# Mutating a minibinder against a Pseudomonas DUF6957 family protein

The target is a DUF6957 family protein from Pseudomonas.

Target sequence: MGKLRRLVIEAAIIVRGWLWIDLDVTEAQRVELEKTRRQPAIIYAHTVIYDSARRWDVGDFVRTSPLYRFDEGFLFKTLNSIYVLLGDGVRKRAALETVGRIF

Starting minibinder sequence: MRRSFGDYRNFEEFLRAALEELGLSPEEIEEFLSDPKAFYYRVDGRRVPSPRMREIEDFLEEYFQ

Predicted structure:
Amino acid sequence: MGKLRRLVIEAAIIVRGWLWIDLDVTEAQRVELEKTRRQPAIIYAHTVIYDSARRWDVGDFVRTSPLYRFDEGFLFKTLNSIYVLLGDGVRKRAALETVGRIF
Amino acid sequence: MRRSFGDYRNFEEFLRAALEELGLSPEEIEEFLSDPKAFYYRVDGRRVPSPRMREIEDFLEEYFQ
Repeated sequence: MGKLRRLVIEAAIIVRGWLWIDLDVTEAQRVELEKTRRQPAIIYAHTVIYDSARRWDVGDFVRTSPLYRFDEGFLFKTLNSIYVLLGDGVRKRAALETVGRIF
Repeated sequence: MRRSFGDYRNFEEFLRAALEELGLSPEEIEEFLSDPKAFYYRVDGRRVPSPRMREIEDFLEEYFQ
């Protein structure tokens, strides 16, 4: 019991070339996010530098799940992962349906 | 390891310093940060880390432990 808690490590994913997207969501979607204390924002990043859980191919892009907490000015935390944002990025607003397209 | 997240306001500065300590040249560091897949071989459709990439992965794995 105790030893697995130290191994309960949120995946740490280092990314570069990131785009912070504030999502336009419906009222129903906002309510669903609030139930889990999540915010309507995601990151798209062009380059995964490192993934501690080895779940993403290095060099590929990544799209995160919605934001749970943003810490330290560069730690984009979701319910299951920490995305370490390298360098500068861009922040914009988009509709949820638009996020599913290649930018 | 002398430095941690708390010692830097820019994680990229920390990462660059760590890569220098691992022995990467300035050219290797820039290549890694801009095109990390160049540090892998392609073997039978799979990506296999180069010896340099294994060292980088080992460092980062210990850091995020």

All structures and binding outcomes here are computed predictions, so experiments might show something different.

## Serine in place of Gly6

The candidate with serine in place of Gly6 is predicted to be comparable to the starting design, which is kept. Neither residue makes a lasting contact with the target from this binder loop, so the added hydroxyl appears to have no partner there.

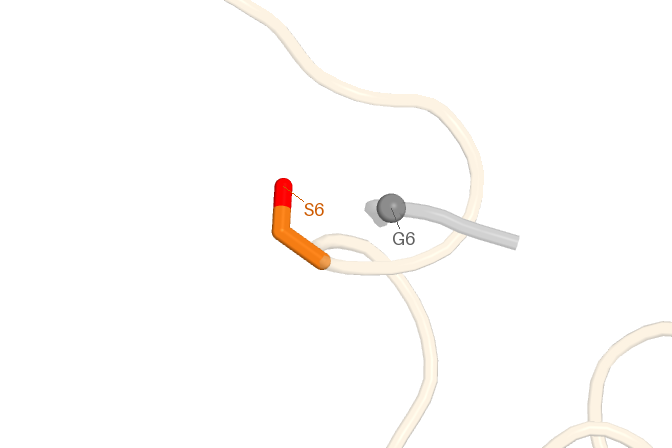
Serine in place of Gly6, with the old binder overlaid on the new pose; old side chains are gray, new ones orange, and target residues, when close enough to draw, blue. These views use one predicted model apiece and draw its polar contacts as dashes; a bond that most other predictions lack is treated as absent in the text.

## Tryptophan in place of Phe64

Given tryptophan in place of Phe64, the candidate is expected to fall short of the starting design in binding. Phe64, in the binder's third helix, rests against target Ala12, Ile14 and Tyr50. The larger indole may fit this patch poorly, although the mutant's pose is too uncertain to tell.

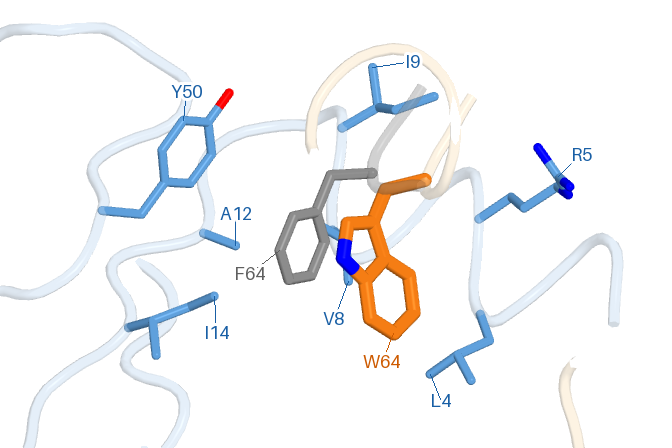
Tryptophan in place of Phe64, with target residues including Ala12, Ile14 and Tyr50.

## Asparagine in place of Leu60

Against the starting design, asparagine in place of Leu60 likely loses on predicted binding. Leu60, also in the third helix, lies against target Ile14 and Tyr50. The mutant cannot be placed reliably, but a polar amide is plausibly a poor cover for these hydrophobic surfaces.

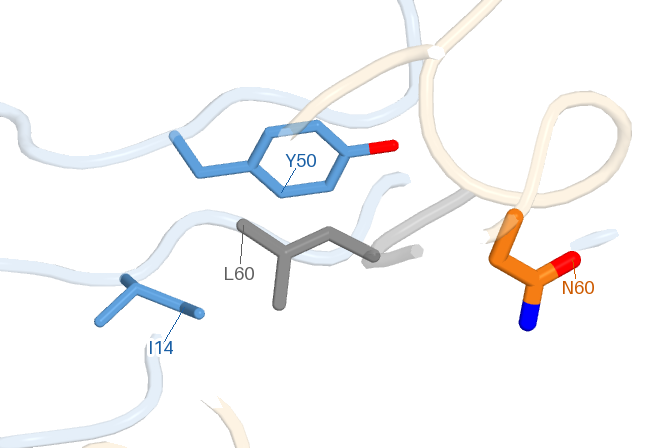
Asparagine in place of Leu60, overlaid on the earlier pose, with target Ile14 and Tyr50.

## Arginine in place of Gly6 and aspartate in place of Glu61

With arginine in place of Gly6 and aspartate in place of Glu61, one would expect much tighter binding than from the starting design. Binder Arg6 only grazes target Glu72. In the third helix, Asp61 keeps the glutamate's backbone hydrogen bond to target Tyr50 and salt bridge with target Arg54, and adds a further hydrogen bond to Tyr50.

The shorter side chain may position its carboxylate to serve both partners, but neither mutation can be credited alone. Both are carried forward in the best design so far.

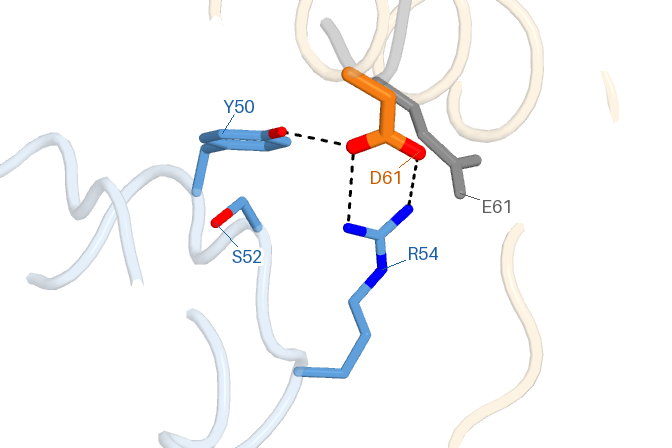
Aspartate in place of Glu61, with target Tyr50, Ser52 and Arg54.

## Tryptophan in place of Glu12

Tryptophan in place of Glu12 gives a weaker predicted binder than the best design so far. From the first helix, Glu12 forms a salt bridge with target Arg16 and a hydrogen bond to the backbone of target Gly87. Tryptophan trades both for packing against target Leu86. The binder's own Arg16 also ceases to sit near target Arg16, but easing that repulsion apparently does not repay the lost polar contacts.

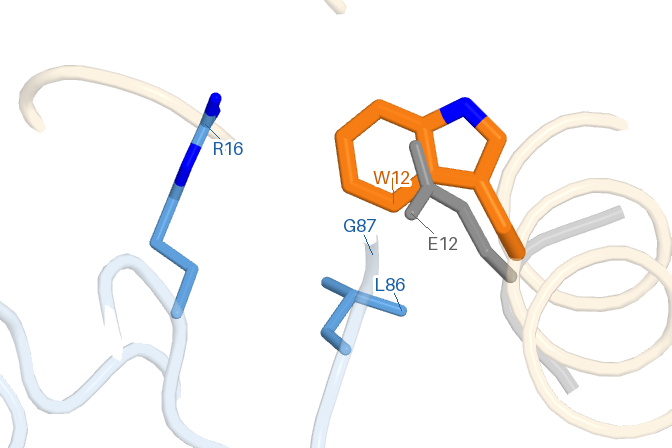
Tryptophan in place of Glu12, with target Arg16, Leu86 and Gly87.

## Valine in place of Pro36

Given valine in place of Pro36, binding is expected to fall far short of the best design so far. The proline sits in a binder loop against target Thr47, Ile49 and Val58, and the mutant has no dependable pose. Since valine is also hydrophobic, the ring's shape or its restraint on the backbone may be what matters.

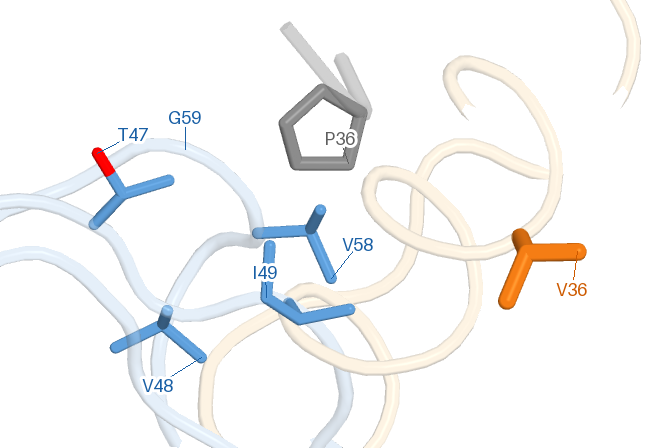
Valine in place of Pro36, overlaid on the earlier pose, with target residues including Thr47, Ile49 and Val58.

## Glycine in place of Glu57

Against the best design so far, glycine in place of Glu57 likely loses heavily on predicted binding. Glu57 lies along target Arg54 and forms a salt bridge with it. The mutant's placement is uncertain, but glycine has no side chain for either contact and may also loosen the third helix.

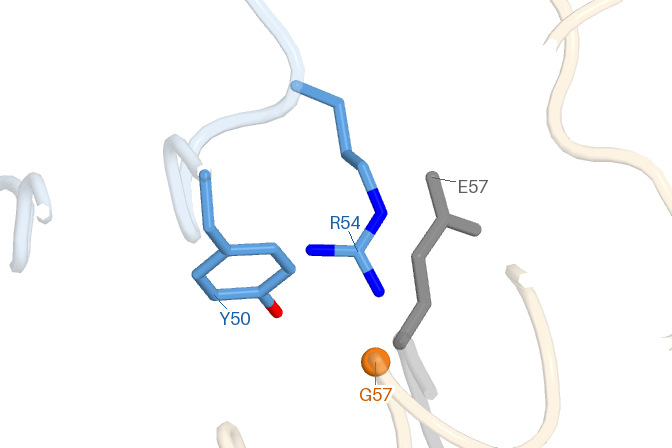
Glycine in place of Glu57, with target Tyr50 and Arg54.

## Arginine in place of Phe32

One would expect the candidate with arginine in place of Phe32 to bind much more weakly than the best design so far. Phe32, in the second helix, presses on target Ile49. No reliable pose emerges with arginine, whose charge is probably costly to bury against a nonpolar side chain.

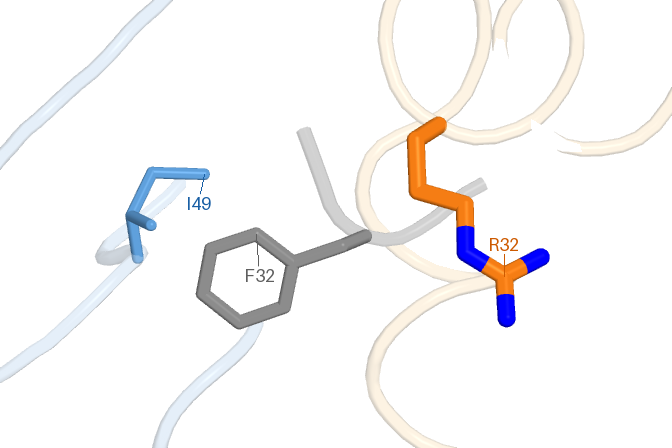
Arginine in place of Phe32, overlaid on the earlier pose, with target Ile49.

## Phenylalanine in place of Met53

Phenylalanine in place of Met53 gives a far weaker predicted binder than the best design so far. Met53, in the third helix, only brushes target Ile49, whereas the ring packs against target Val58. Binder Arg47 gains a salt bridge with target Asp57, while binder Glu57 loses its packing on target Arg54. The rigid ring may shift the interface, but these contacts do not explain so large a loss.

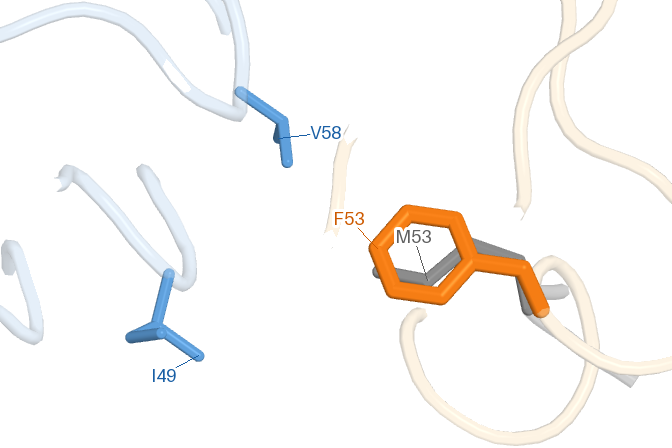
Phenylalanine in place of Met53, with target Ile49 and Val58.

## Alanine in place of Lys37

Given alanine in place of Lys37, the candidate is expected to surpass the best design so far in binding, and the mutation is kept. In this binder loop, lysine lightly touches target Val58, and alanine lightly touches target Val58 and Gly59. Such faint contacts explain little; removing a long, charged side chain from the interface's edge may help.

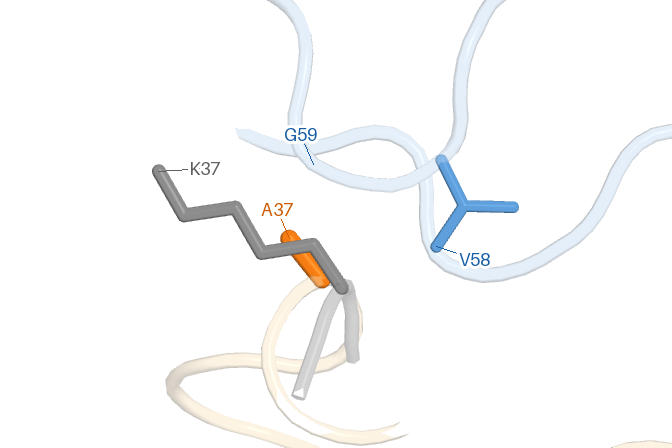
Alanine in place of Lys37, with target Val58 and Gly59.

## Histidine in place of Phe5

Against the best design so far, histidine in place of Phe5 likely wins on predicted binding, and it is carried forward. Phe5 reaches from a binder loop to pack against target Phe74. Histidine preserves that contact and adds a hydrogen bond to target Glu72. A polar ring seems well suited to a site with both an aromatic and an acidic neighbor.

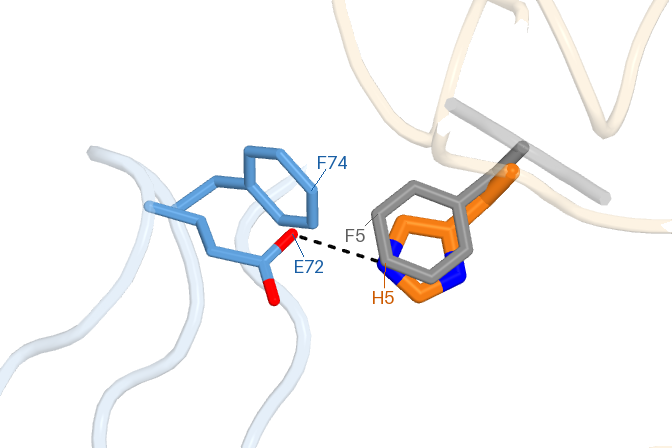
Histidine in place of Phe5, with target Glu72 and Phe74.

## Aspartate in place of Ala18

With aspartate in place of Ala18, one would expect weaker binding than from the best design so far. Neither residue steadily touches the target, so contacts offer no explanation. Aspartate favors helices less than alanine does and may destabilize the binder's first helix.

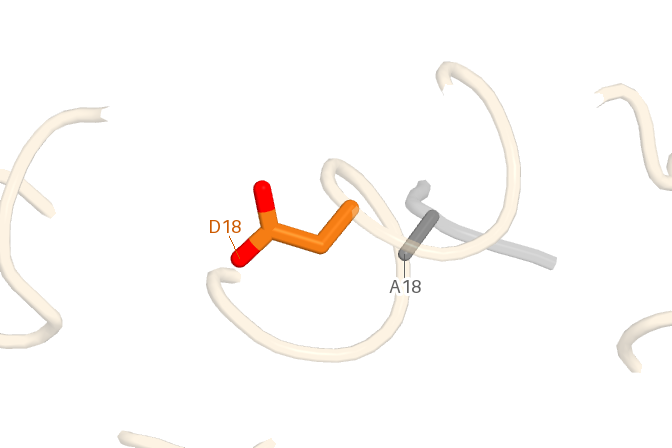
Aspartate in place of Ala18, with no target residue near enough to draw.

## Phenylalanine in place of Leu24

The candidate with phenylalanine in place of Leu24 is predicted to be comparable to the best design so far, and leucine stays. This binder loop position has no persistent target contact before or after, and it seems to accept either hydrophobic side chain.

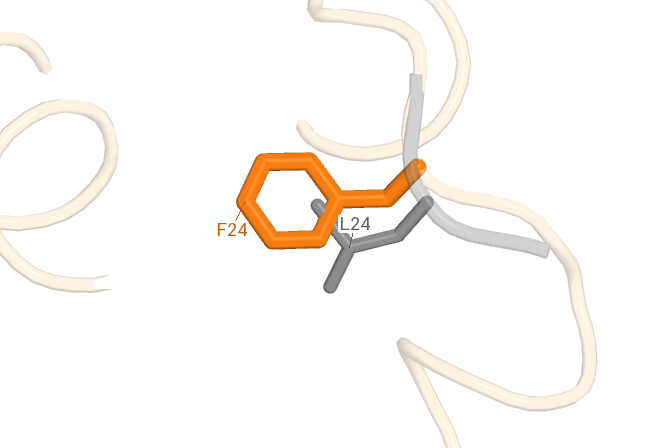
Phenylalanine in place of Leu24, with no target residue near enough to draw.

## Arginine in place of Tyr40 and valine in place of Leu60

Given arginine in place of Tyr40 and valine in place of Leu60, binding is expected to fall far short of the best design so far. Tyr40, on the binder's first strand, leans on target Val58. Leu60 covers target Ile14 and Tyr50 and, in the best design so far, also makes a backbone hydrogen bond to Tyr50. Both patches may suffer, but the pose is unreliable and the two effects cannot be separated here.

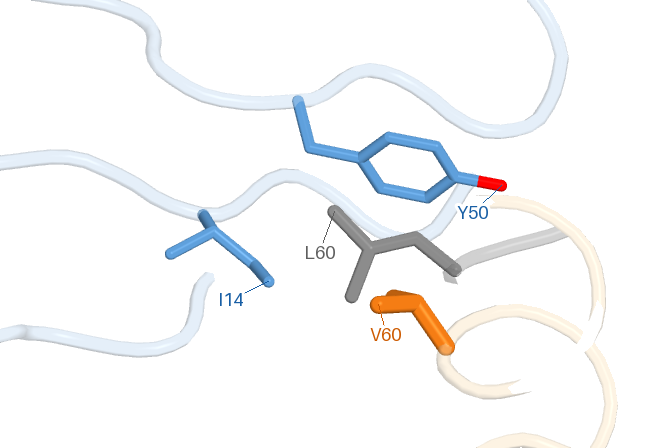
Valine in place of Leu60 in the double mutant, with target Ile14 and Tyr50.

## Isoleucine in place of Phe11

Against the best design so far, isoleucine in place of Phe11 likely loses on predicted binding. From the first helix, Phe11 spans target Ile14, Phe74, Val84 and Leu86. Isoleucine no longer reaches Ile14, suggesting that this patch needs the ring's breadth as well as its hydrophobicity.

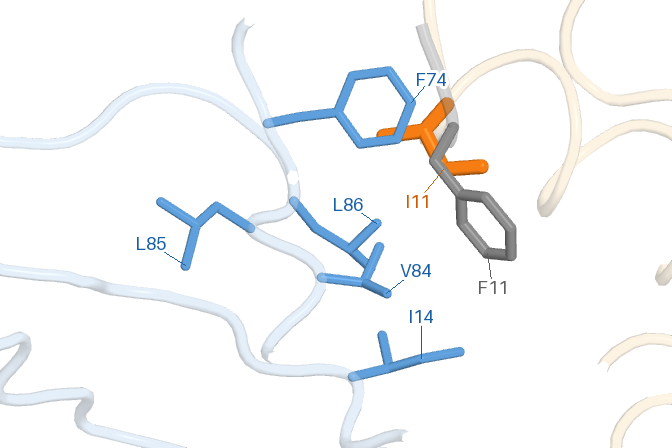
Isoleucine in place of Phe11, with target residues including Ile14, Phe74, Val84 and Leu86.

## Valine in place of Leu60

With valine in place of Leu60 alone, one would expect much weaker binding than from the best design so far. Valine still meets target Ile14 and Tyr50 but loses the backbone hydrogen bond. Binder Phe11 slips off target Ile14 and binder Phe64 off target Tyr50, although binder Glu57 now packs against that tyrosine.

The shorter, β-branched side chain seems to unsettle its neighbors. It could account for the double mutant's predicted loss by itself, which leaves the effect of binder Arg40 unknown.

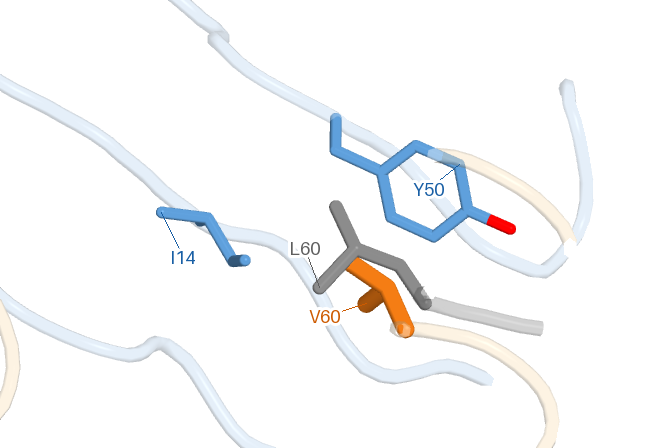
Valine in place of Leu60, with target Ile14 and Tyr50.

## Alanine in place of Leu33

Alanine in place of Leu33 gives a far weaker predicted binder than the best design so far. This second-helix position keeps its backbone hydrogen bond to target Arg16, and binder Arg16 no longer crowds that like charge. The contacts therefore do not explain the loss. Leucine's bulk may support the binder's own fold.

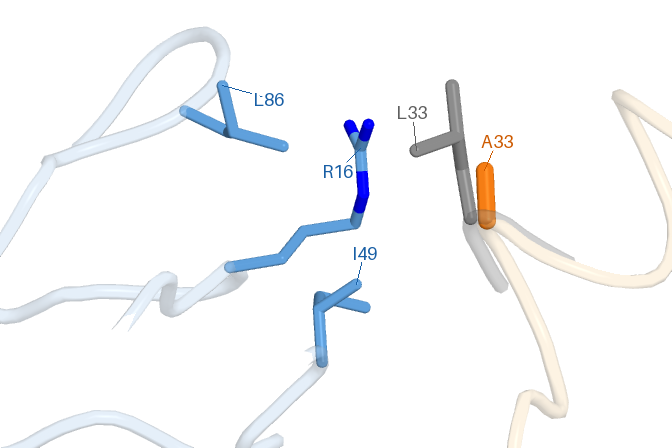
Alanine in place of Leu33, with target Arg16, Ile49 and Leu86.

## Glutamate in place of Ser34 and of Asp61

Given glutamate in place of both Ser34 and Asp61, binding is expected to fall far short of the best design so far. In the second helix, Glu34 turns a glancing contact with target Arg16 into a salt bridge. Glu61 retains only the backbone hydrogen bond to target Tyr50, giving up the further bond to Tyr50 and the salt bridge with target Arg54. Binder Glu57 also stops packing on that arginine, and binder Leu60 loses its backbone bond to the tyrosine. This fits a preference for aspartate at position 61, though neither mutation is tested alone.

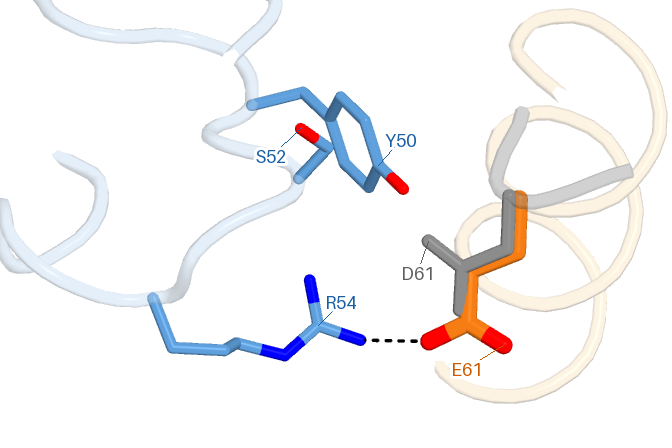
Glutamate in place of Asp61, with target Tyr50, Ser52 and Arg54.

## Tyrosine in place of Phe64

Against the best design so far, tyrosine in place of Phe64 likely loses by a wide margin on predicted binding. Both rings contact target Ala12, Ile14 and Tyr50, but only phenylalanine also reaches target Val84. Together with the tryptophan result, this suggests a snug site that tolerates extra size or polarity poorly.

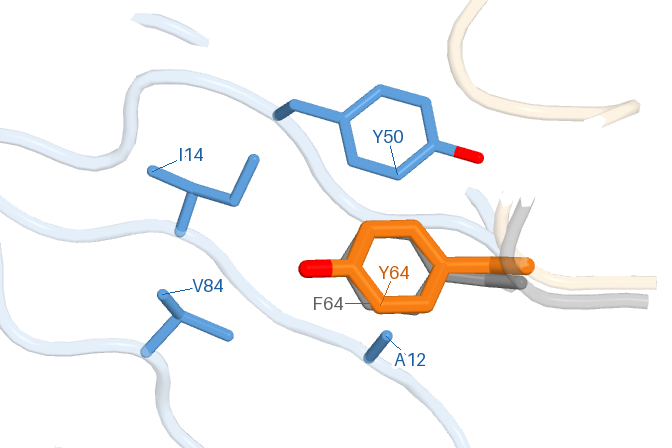
Tyrosine in place of Phe64, with target Ala12, Ile14, Tyr50 and Val84.

## The final design and what the target wants

The best design overall has histidine in place of Phe5, arginine in place of Gly6, alanine in place of Lys37 and aspartate in place of Glu61. It is predicted to bind far better than the start, with a confidently modelled interface.

Final sequence: MRRSHRDYRNFEEFLRAALEELGLSPEEIEEFLSDPAAFYYRVDGRRVPSPRMREIEDFLDEYFQ

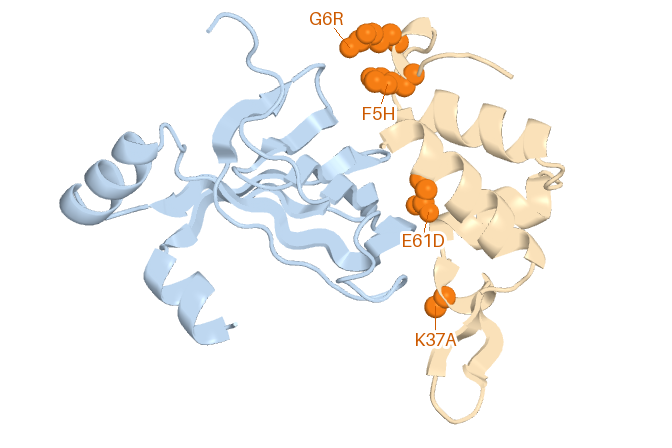
The final complex, with the target pale blue, the binder pale orange and side chains that differ from the start as orange spheres.

The predictions favor closely fitted hydrophobic side chains on the target's strands. Binder Phe11, Leu60 and Phe64 cover the surface around target Ile14, while binder Phe32, Pro36 and Tyr40 cover the region of target Ile49 and Val58.

Around these patches, they favor matched polar partners: binder Glu12 for target Arg16, binder Glu57 and Asp61 for target Arg54 and Tyr50, and binder His5 for target Glu72. Alanine is preferred to lysine at binder position 37, and the gain seen with Asp61 cannot be separated from Arg6.

The predictions argue against enlarging Phe64, shrinking Phe11 or Leu60, putting polar groups on the hydrophobic patches, and removing the acids that meet the target's arginines. They also favor keeping binder Ala18, Leu33 and Met53, whose side chains seem to matter despite making little direct contact.